Scientist: Which surface does this antibody Fv cover on the archaeal UPF0175 protein AF_0597?

The target is: MGEGVYVRLWFPKDITKILGEKRLEEEAKLLVAIELYREGIVSLGKAAEIADLSIREFLYELRRRNVPLNYDLEELQKDIDVVGELL

The starting binder is: VH: QVQLQQSGPRLVRPSQTLSLTCAISGDPSSKQVYLWSWIRQSPSRGLEWLGRTINLGGQINKYAVSVESRITVNPDTSRNQFTLQLNSVTPEDTALYYCARIHIKYILSLYFDYWGQGTLVTVSS VL: QSALTQPASVSGSPGQSITISCTGTSSDVGEDSPPHWYQQHPDKAPKVLLYETSRRASGVSSRFSGSKSGNTASLTISGLQAEDQADYHCQSLNSKYLQVFGGGTKLTVL

This is the structural model for those sequences.
Amino acid sequence: MGEGVYVRLWFPKDITKILGEKRLEEEAKLLVAIELYREGIVSLGKAAEIADLSIREFLYELRRRNVPLNYDLEELQKDIDVVGELL
Amino acid sequence: QVQLQQSGPRLVRPSQTLSLTCAISGDPSSKQVYLWSWIRQSPSRGLEWLGRTINLGGQINKYAVSVESRITVNPDTSRNQFTLQLNSVTPEDTALYYCARIHIKYILSLYFDYWGQGTLVTVSS
Amino acid sequence: QSALTQPASVSGSPGQSITISCTGTSSDVGEDSPPHWYQQHPDKAPKVLLYETSRRASGVSSRFSGSKSGNTASLTISGLQAEDQADYHCQSLNSKYLQVFGGGTKLTVL
């Protein structure tokens, strides 16, 4: 848990019976991380951290959901510490 | 519309350096970053990826294991081109050489969306 | 590191469907290493045909489709036409981020 805050989300009980609370938490964090990244609010590295995924795992989830990276030079330079070895 | 135009000598002697240039034109939306690659084709080995480059305030390169000790791919942003140098060539380096642009849409799935016209390079005495 | 394996040739008659396979190890054609396909007519450079397993490049007929199952990618051409006669190449990114090609498949339209 390091430094951070908790955000509470309400879901109907029938959804939590189907997915389980742990899976629902994991999916919610992933979807929020993806959207924060898509909006440019967080870097790729920070988004992966929010989702509790490695960079490779997070990139896989972006590809699976057809979320393109579409880098310009500035955006790629900001992420170079994270993605440079993949290039 | 992007076009890749290749130039360079067609005949190279064994042990010398093969040098090719790829000029890039027609990409007015090039605010998006791409990688630039060389590929060769021979009857015995088919298509063979050689290496790629990108310049991000420092050059990042990846090369195929088979040529990594002999190859250099360099961007030339000021002339909107990039080059291939392959040292110490042998007749087995005889091939049709292509330059290509790599789309970085999903960093884990790099594919070649535009290709140059090809340059047949013969390595012989 | 591993080469992708394609059949050397495939043939079909106009109107038929044909499938070209491309098989690698899990590190070459896996869940996070999607295959791409290139069409190459004689004396021409390759052109991207399909990318990301099944997405068609601009201007590519819906007669071309792609799929992947395990370590095997498939290119299917339905309603085969004379102009489909060409070489077809598969390509992917291996686990070390090196690009690898298949050996190529010559399609003959009879």

Colleague: It covers a helix bearing Arg56, Leu59, Tyr60 and Arg63, the loop from Asn66 to Asp72, and a mostly helical stretch ending at Leu87. Numbering is sequential along each chain. I mark binder residues heavy or light; all others are the target's. Every structure and outcome here is a computed prediction, not a measurement.

Scientist: Does heavy K105E/I107L make the binder stickier?

Colleague: No, it is predicted to be about equally sticky, so the start remains the incumbent. Heavy Leu107 keeps the isoleucine's contacts with Leu59, Leu69 and Val83, trading Leu87 for Tyr71 and Leu86. Heavy Glu105 loses the lysine's packing against Pro68 and its backbone hydrogen bond with Leu69.

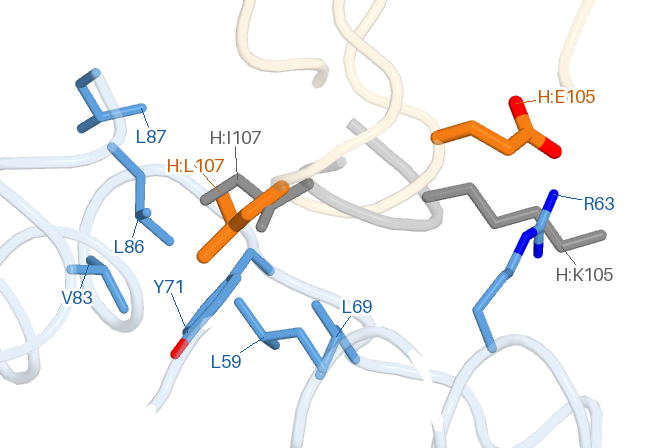
Heavy K105E/I107L near Leu59, Leu69 and Val83, with old side chains gray, new ones orange and target residues blue. Dashes in these pictures mark polar contacts in a single prediction; the description keeps to bonds found in a majority of the models.

Scientist: Should light E52Q/S95N bind worse than the incumbent?

Colleague: No, about the same in the prediction, and it is not kept. Light Gln52 rests against Asn66, giving up the glutamate's salt bridge to Arg63, while light Asn95 loses a marginal contact with Arg56. New heavy-chain contacts with Gln77 and Leu87 may compensate.

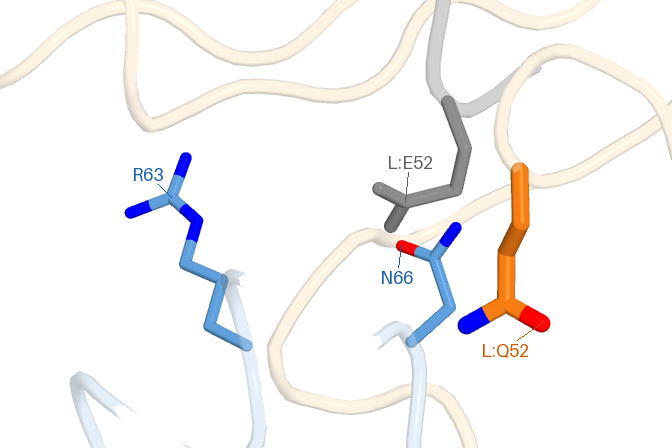
Light E52Q with target Arg63 and Asn66.

Scientist: Would heavy I107K bind better or worse?

Colleague: Far worse, as modelled, with no reliable pose. Heavy Ile107 sits among Leu59, Leu69, Val83 and Leu87, and burying a charge in that greasy patch is probably costly.

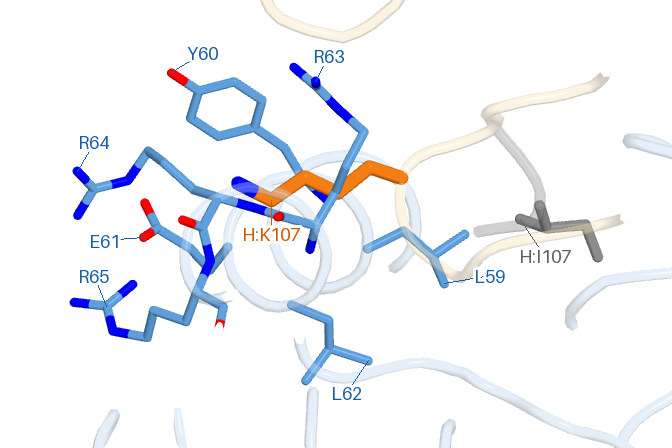
Heavy I107K laid onto the incumbent's pose, with target Leu59 through Arg65.

Scientist: What affinity change is expected for heavy I107M?

Colleague: None to speak of is predicted, so the incumbent stays. Methionine touches the same residues that leucine does, which suggests this CDR-H3 position needs hydrophobic character more than one exact shape.

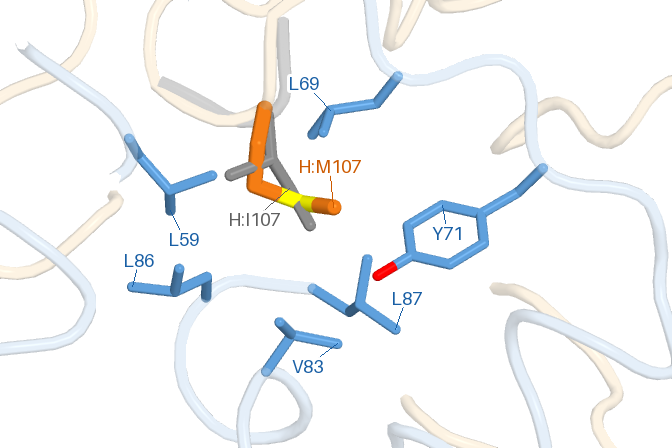
Heavy I107M with target Leu59, Leu69, Tyr71 and Val83.

Scientist: Does heavy I107L with light D32F/P34F/Y97F make it stickier?

Colleague: Yes, it is predicted to be stickier and becomes the incumbent. In CDR-L1, light Phe32 gives up the aspartate's salt bridge to Arg56 but lies against Arg56, Glu57 and Tyr60, with a backbone hydrogen bond to Arg56. Light Phe34 adds Tyr60 to the proline's Arg63 contact. Light Phe97 loses the tyrosine's hydrogen bond to Arg56 and picks up Glu85, while heavy Leu107 again reaches Tyr71 and Leu86. Broader aromatic cover of the helix plausibly helps, but no single edit can take the credit.

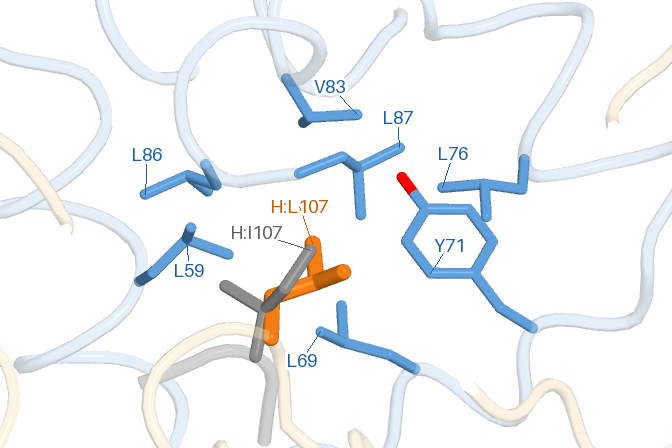
Heavy I107L with target Leu59, Leu69, Tyr71 and Leu86.

Scientist: Should heavy L35V with light E52W bind worse than this incumbent?

Colleague: Yes, it is predicted to be far worse, and has no trustworthy pose. Valine may fall short of Leu87, which heavy Leu35 touches, and bulky tryptophan cannot replace light Glu52's salt bridge to Arg63. Either edit could be responsible.

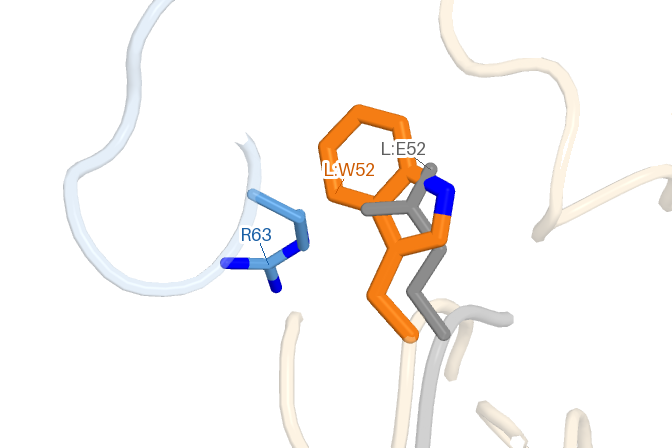
Light E52W with target Arg63.

Scientist: Would heavy Y106F/L110I bind better or worse?

Colleague: Far worse, by prediction. In the incumbent, heavy Tyr106 lies against Arg63, Pro68 and Leu69, and heavy Leu110 only grazes Leu86. Losing a hydroxyl or moving a branch might disturb CDR-H3, but without a dependable pose the contacts cannot say.

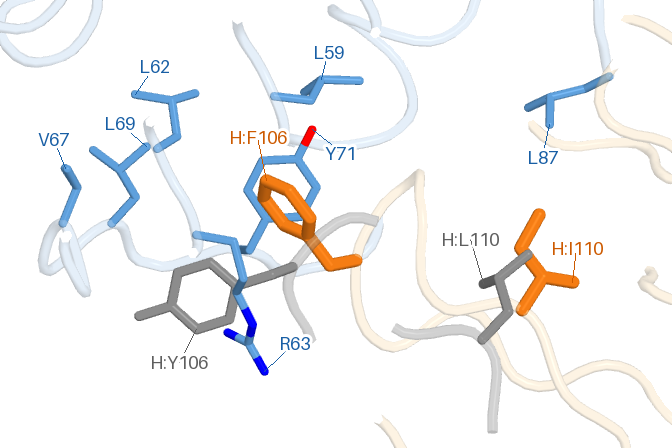
Heavy Y106F/L110I with target Arg63, Val67, Leu69 and Leu87.

Scientist: What is the expected affinity change for heavy L35A/Y106W with light F32D/F34Y?

Colleague: A predicted decrease. Heavy Ala35 no longer reaches Leu87, and light Asp32 regains the Arg56 salt bridge but loses Glu57. Heavy Trp106 and light Tyr34 keep their predecessors' contacts, so the two shrunken side chains are the likelier causes.

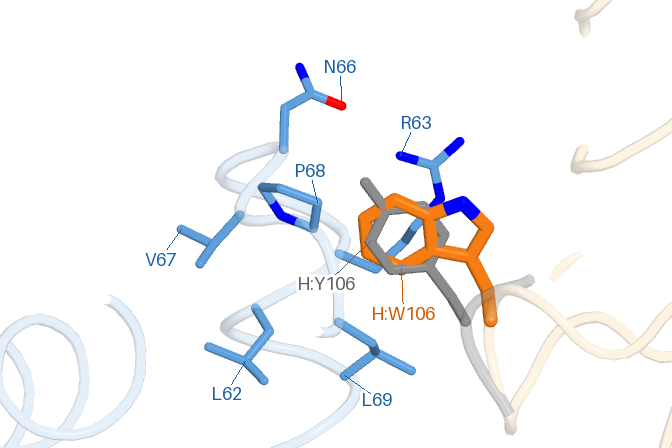
Heavy Y106W with target Arg63, Val67, Pro68 and Leu69.

Scientist: Does heavy Q32T with light E52D make it stickier?

Colleague: Yes, stickier as computed, and both edits carry forward. Light Asp52 keeps the Arg63 salt bridge on a shorter side chain, while heavy position 32 has no stable contact before or after. Heavy Tyr106 gains Asn66 and light Ser33 loses its hydrogen bond to Arg56. These shifts do not clearly explain the gain.

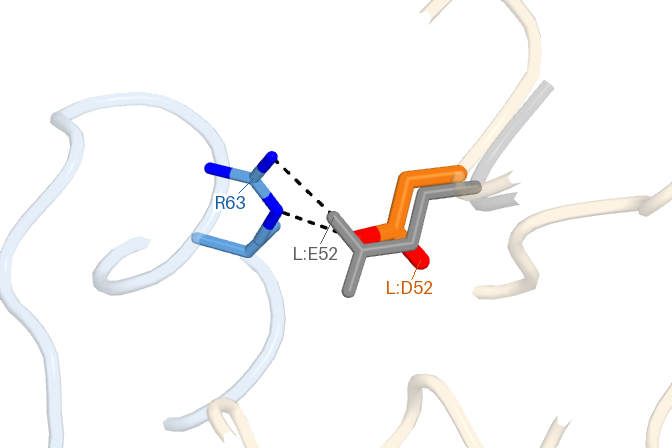
Light E52D with target Arg63.

Scientist: Should light S33M bind worse than the new incumbent?

Colleague: Yes, it is predicted to bind worse. Light Ser33 only brushes Arg56 and Tyr60, and methionine makes no lasting contact. Yet light Phe32 and light Leu93 both lose backbone hydrogen bonds to Arg56, so a small residue here probably lets the loops close around that arginine.

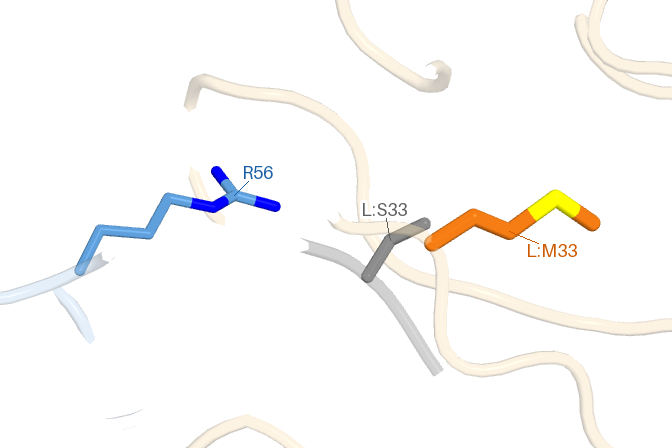
Light S33M with target Arg56.

Scientist: Would heavy Y106W alone bind better or worse?

Colleague: Neither; predicted binding is about the same, and tyrosine stays. Both rings lie against Arg63, Asn66, Val67 and Pro68, so the larger one apparently fits without adding much.

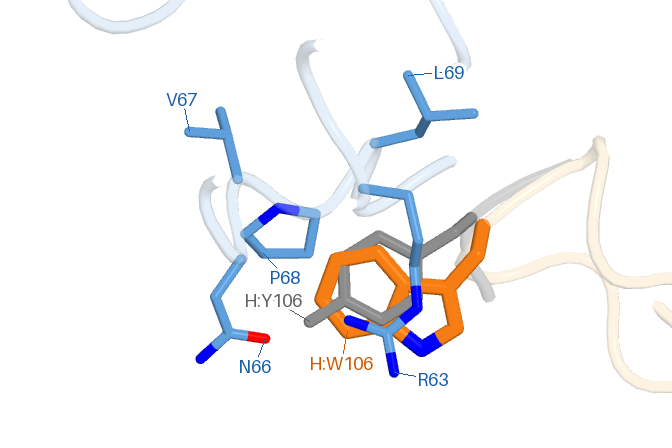
Heavy Y106W with target Arg63 and Asn66 through Leu69.

Scientist: How is affinity expected to change with light D52E/R55N?

Colleague: A large decrease is predicted. Light Glu52 keeps the salt bridge. Light Arg55 packs against Arg63 despite their like charges and hydrogen-bonds to Asn66, whereas asparagine hardly reaches Arg63. Those lost contacts may outweigh any relief of repulsion, though the edits are not separated, and heavy Leu56 also loses its backbone hydrogen bond to Gln77.

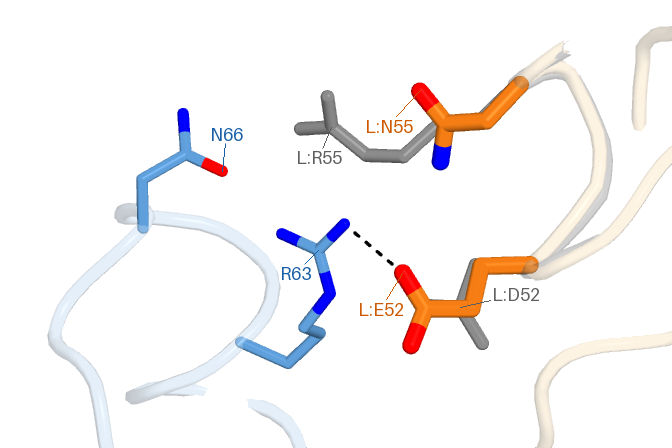
Light D52E/R55N with target Arg63 and Asn66.

Scientist: Does heavy N55L/S109F make it stickier?

Colleague: No, far less sticky in the prediction. Heavy Leu55 loses a faint contact with Leu73. Heavy Phe109 presses on Arg63, which the serine only skims, while light Arg55 stops packing there and heavy Leu108 leaves Arg56. The ring may crowd an already occupied site, although the other edit could contribute.

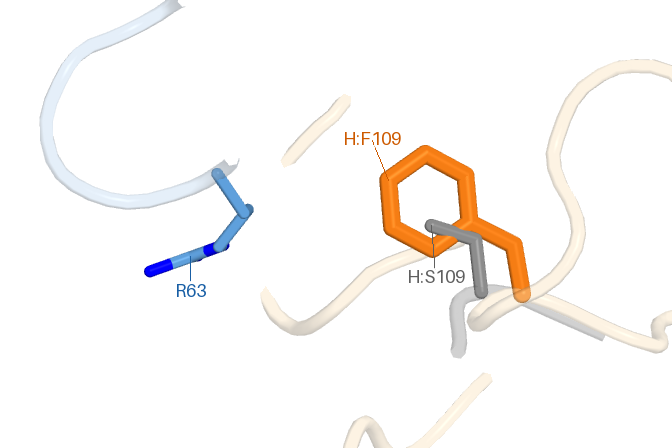
Heavy S109F with target Arg63.

Scientist: Should heavy V33R/L35A with light F32D/R55K bind worse?

Colleague: Yes, worse as modelled. Heavy Arg33 trades Asp72 and Leu73 for Tyr71, and heavy Ala35 loses Leu87. Light Asp32 forms a salt bridge with Arg56 but drops its backbone bond there and its Glu57 contact. Light Lys55 keeps a positive charge near Arg63 without arginine's packing or its bond to Asn66. Any of these could matter.

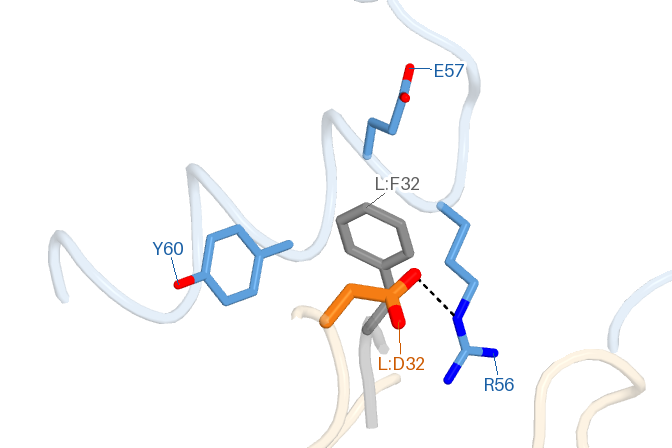
Light F32D with target Arg56, Glu57 and Tyr60.

Scientist: Would heavy K105E alone bind better or worse?

Colleague: Better, by prediction, and it becomes the incumbent. Heavy Glu105 keeps the Pro68 contact and adds a backbone hydrogen bond with Leu69, while light Ser33 regains its bond to Arg56. No salt bridge appears, so the benefit may lie in how the loop sits. In the starting background, lysine makes that backbone bond and heavy K105E/I107L loses it, so the effect seems to depend on context.

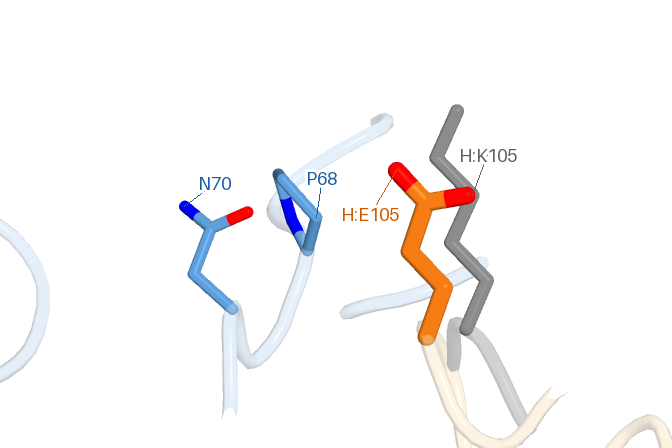
Heavy K105E with target Pro68 and Asn70.

Scientist: Which design is best overall?

Colleague: The one carrying heavy Q32T/K105E/I107L and light D32F/P34F/E52D/Y97F. It is predicted to bind far better than the start, with moderate confidence in its interface.

Its sequence is: VH: QVQLQQSGPRLVRPSQTLSLTCAISGDPSSKTVYLWSWIRQSPSRGLEWLGRTINLGGQINKYAVSVESRITVNPDTSRNQFTLQLNSVTPEDTALYYCARIHIEYLLSLYFDYWGQGTLVTVSS VL: QSALTQPASVSGSPGQSITISCTGTSSDVGEFSFPHWYQQHPDKAPKVLLYDTSRRASGVSSRFSGSKSGNTASLTISGLQAEDQADYHCQSLNSKFLQVFGGGTKLTVL

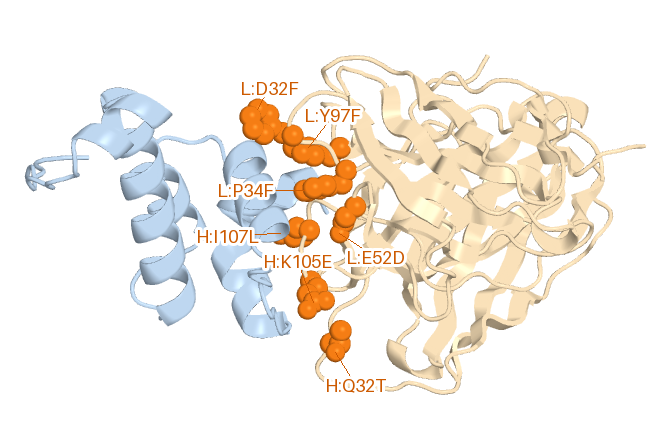
The final complex, with the target pale blue, the binder pale orange and the changed side chains as orange spheres.

Scientist: What does this target want from a binder?

Colleague: The predictions favor a hydrophobic side chain at heavy 107 against Leu59, Leu69 and Val83, with leucine retained at heavy 35 for Leu87. Along the target's loop, they favor tyrosine or tryptophan at heavy 106 and, in this background, glutamate at heavy 105 pairing its backbone with Leu69. Around Arg56 and Tyr60, they favor phenylalanines at light 32, 34 and 97, judged as a group, and a small residue at light 33. Arg63 appears best served by aspartate at light 52 alongside arginine at light 55.

They argue against lysine at heavy 107 and methionine at light 33. Less certainly, since the edits come in combinations, they also discourage large rings at light 52 or heavy 109, shorter side chains at heavy 35 or light 55, and the seemingly mild heavy Y106F/L110I pair.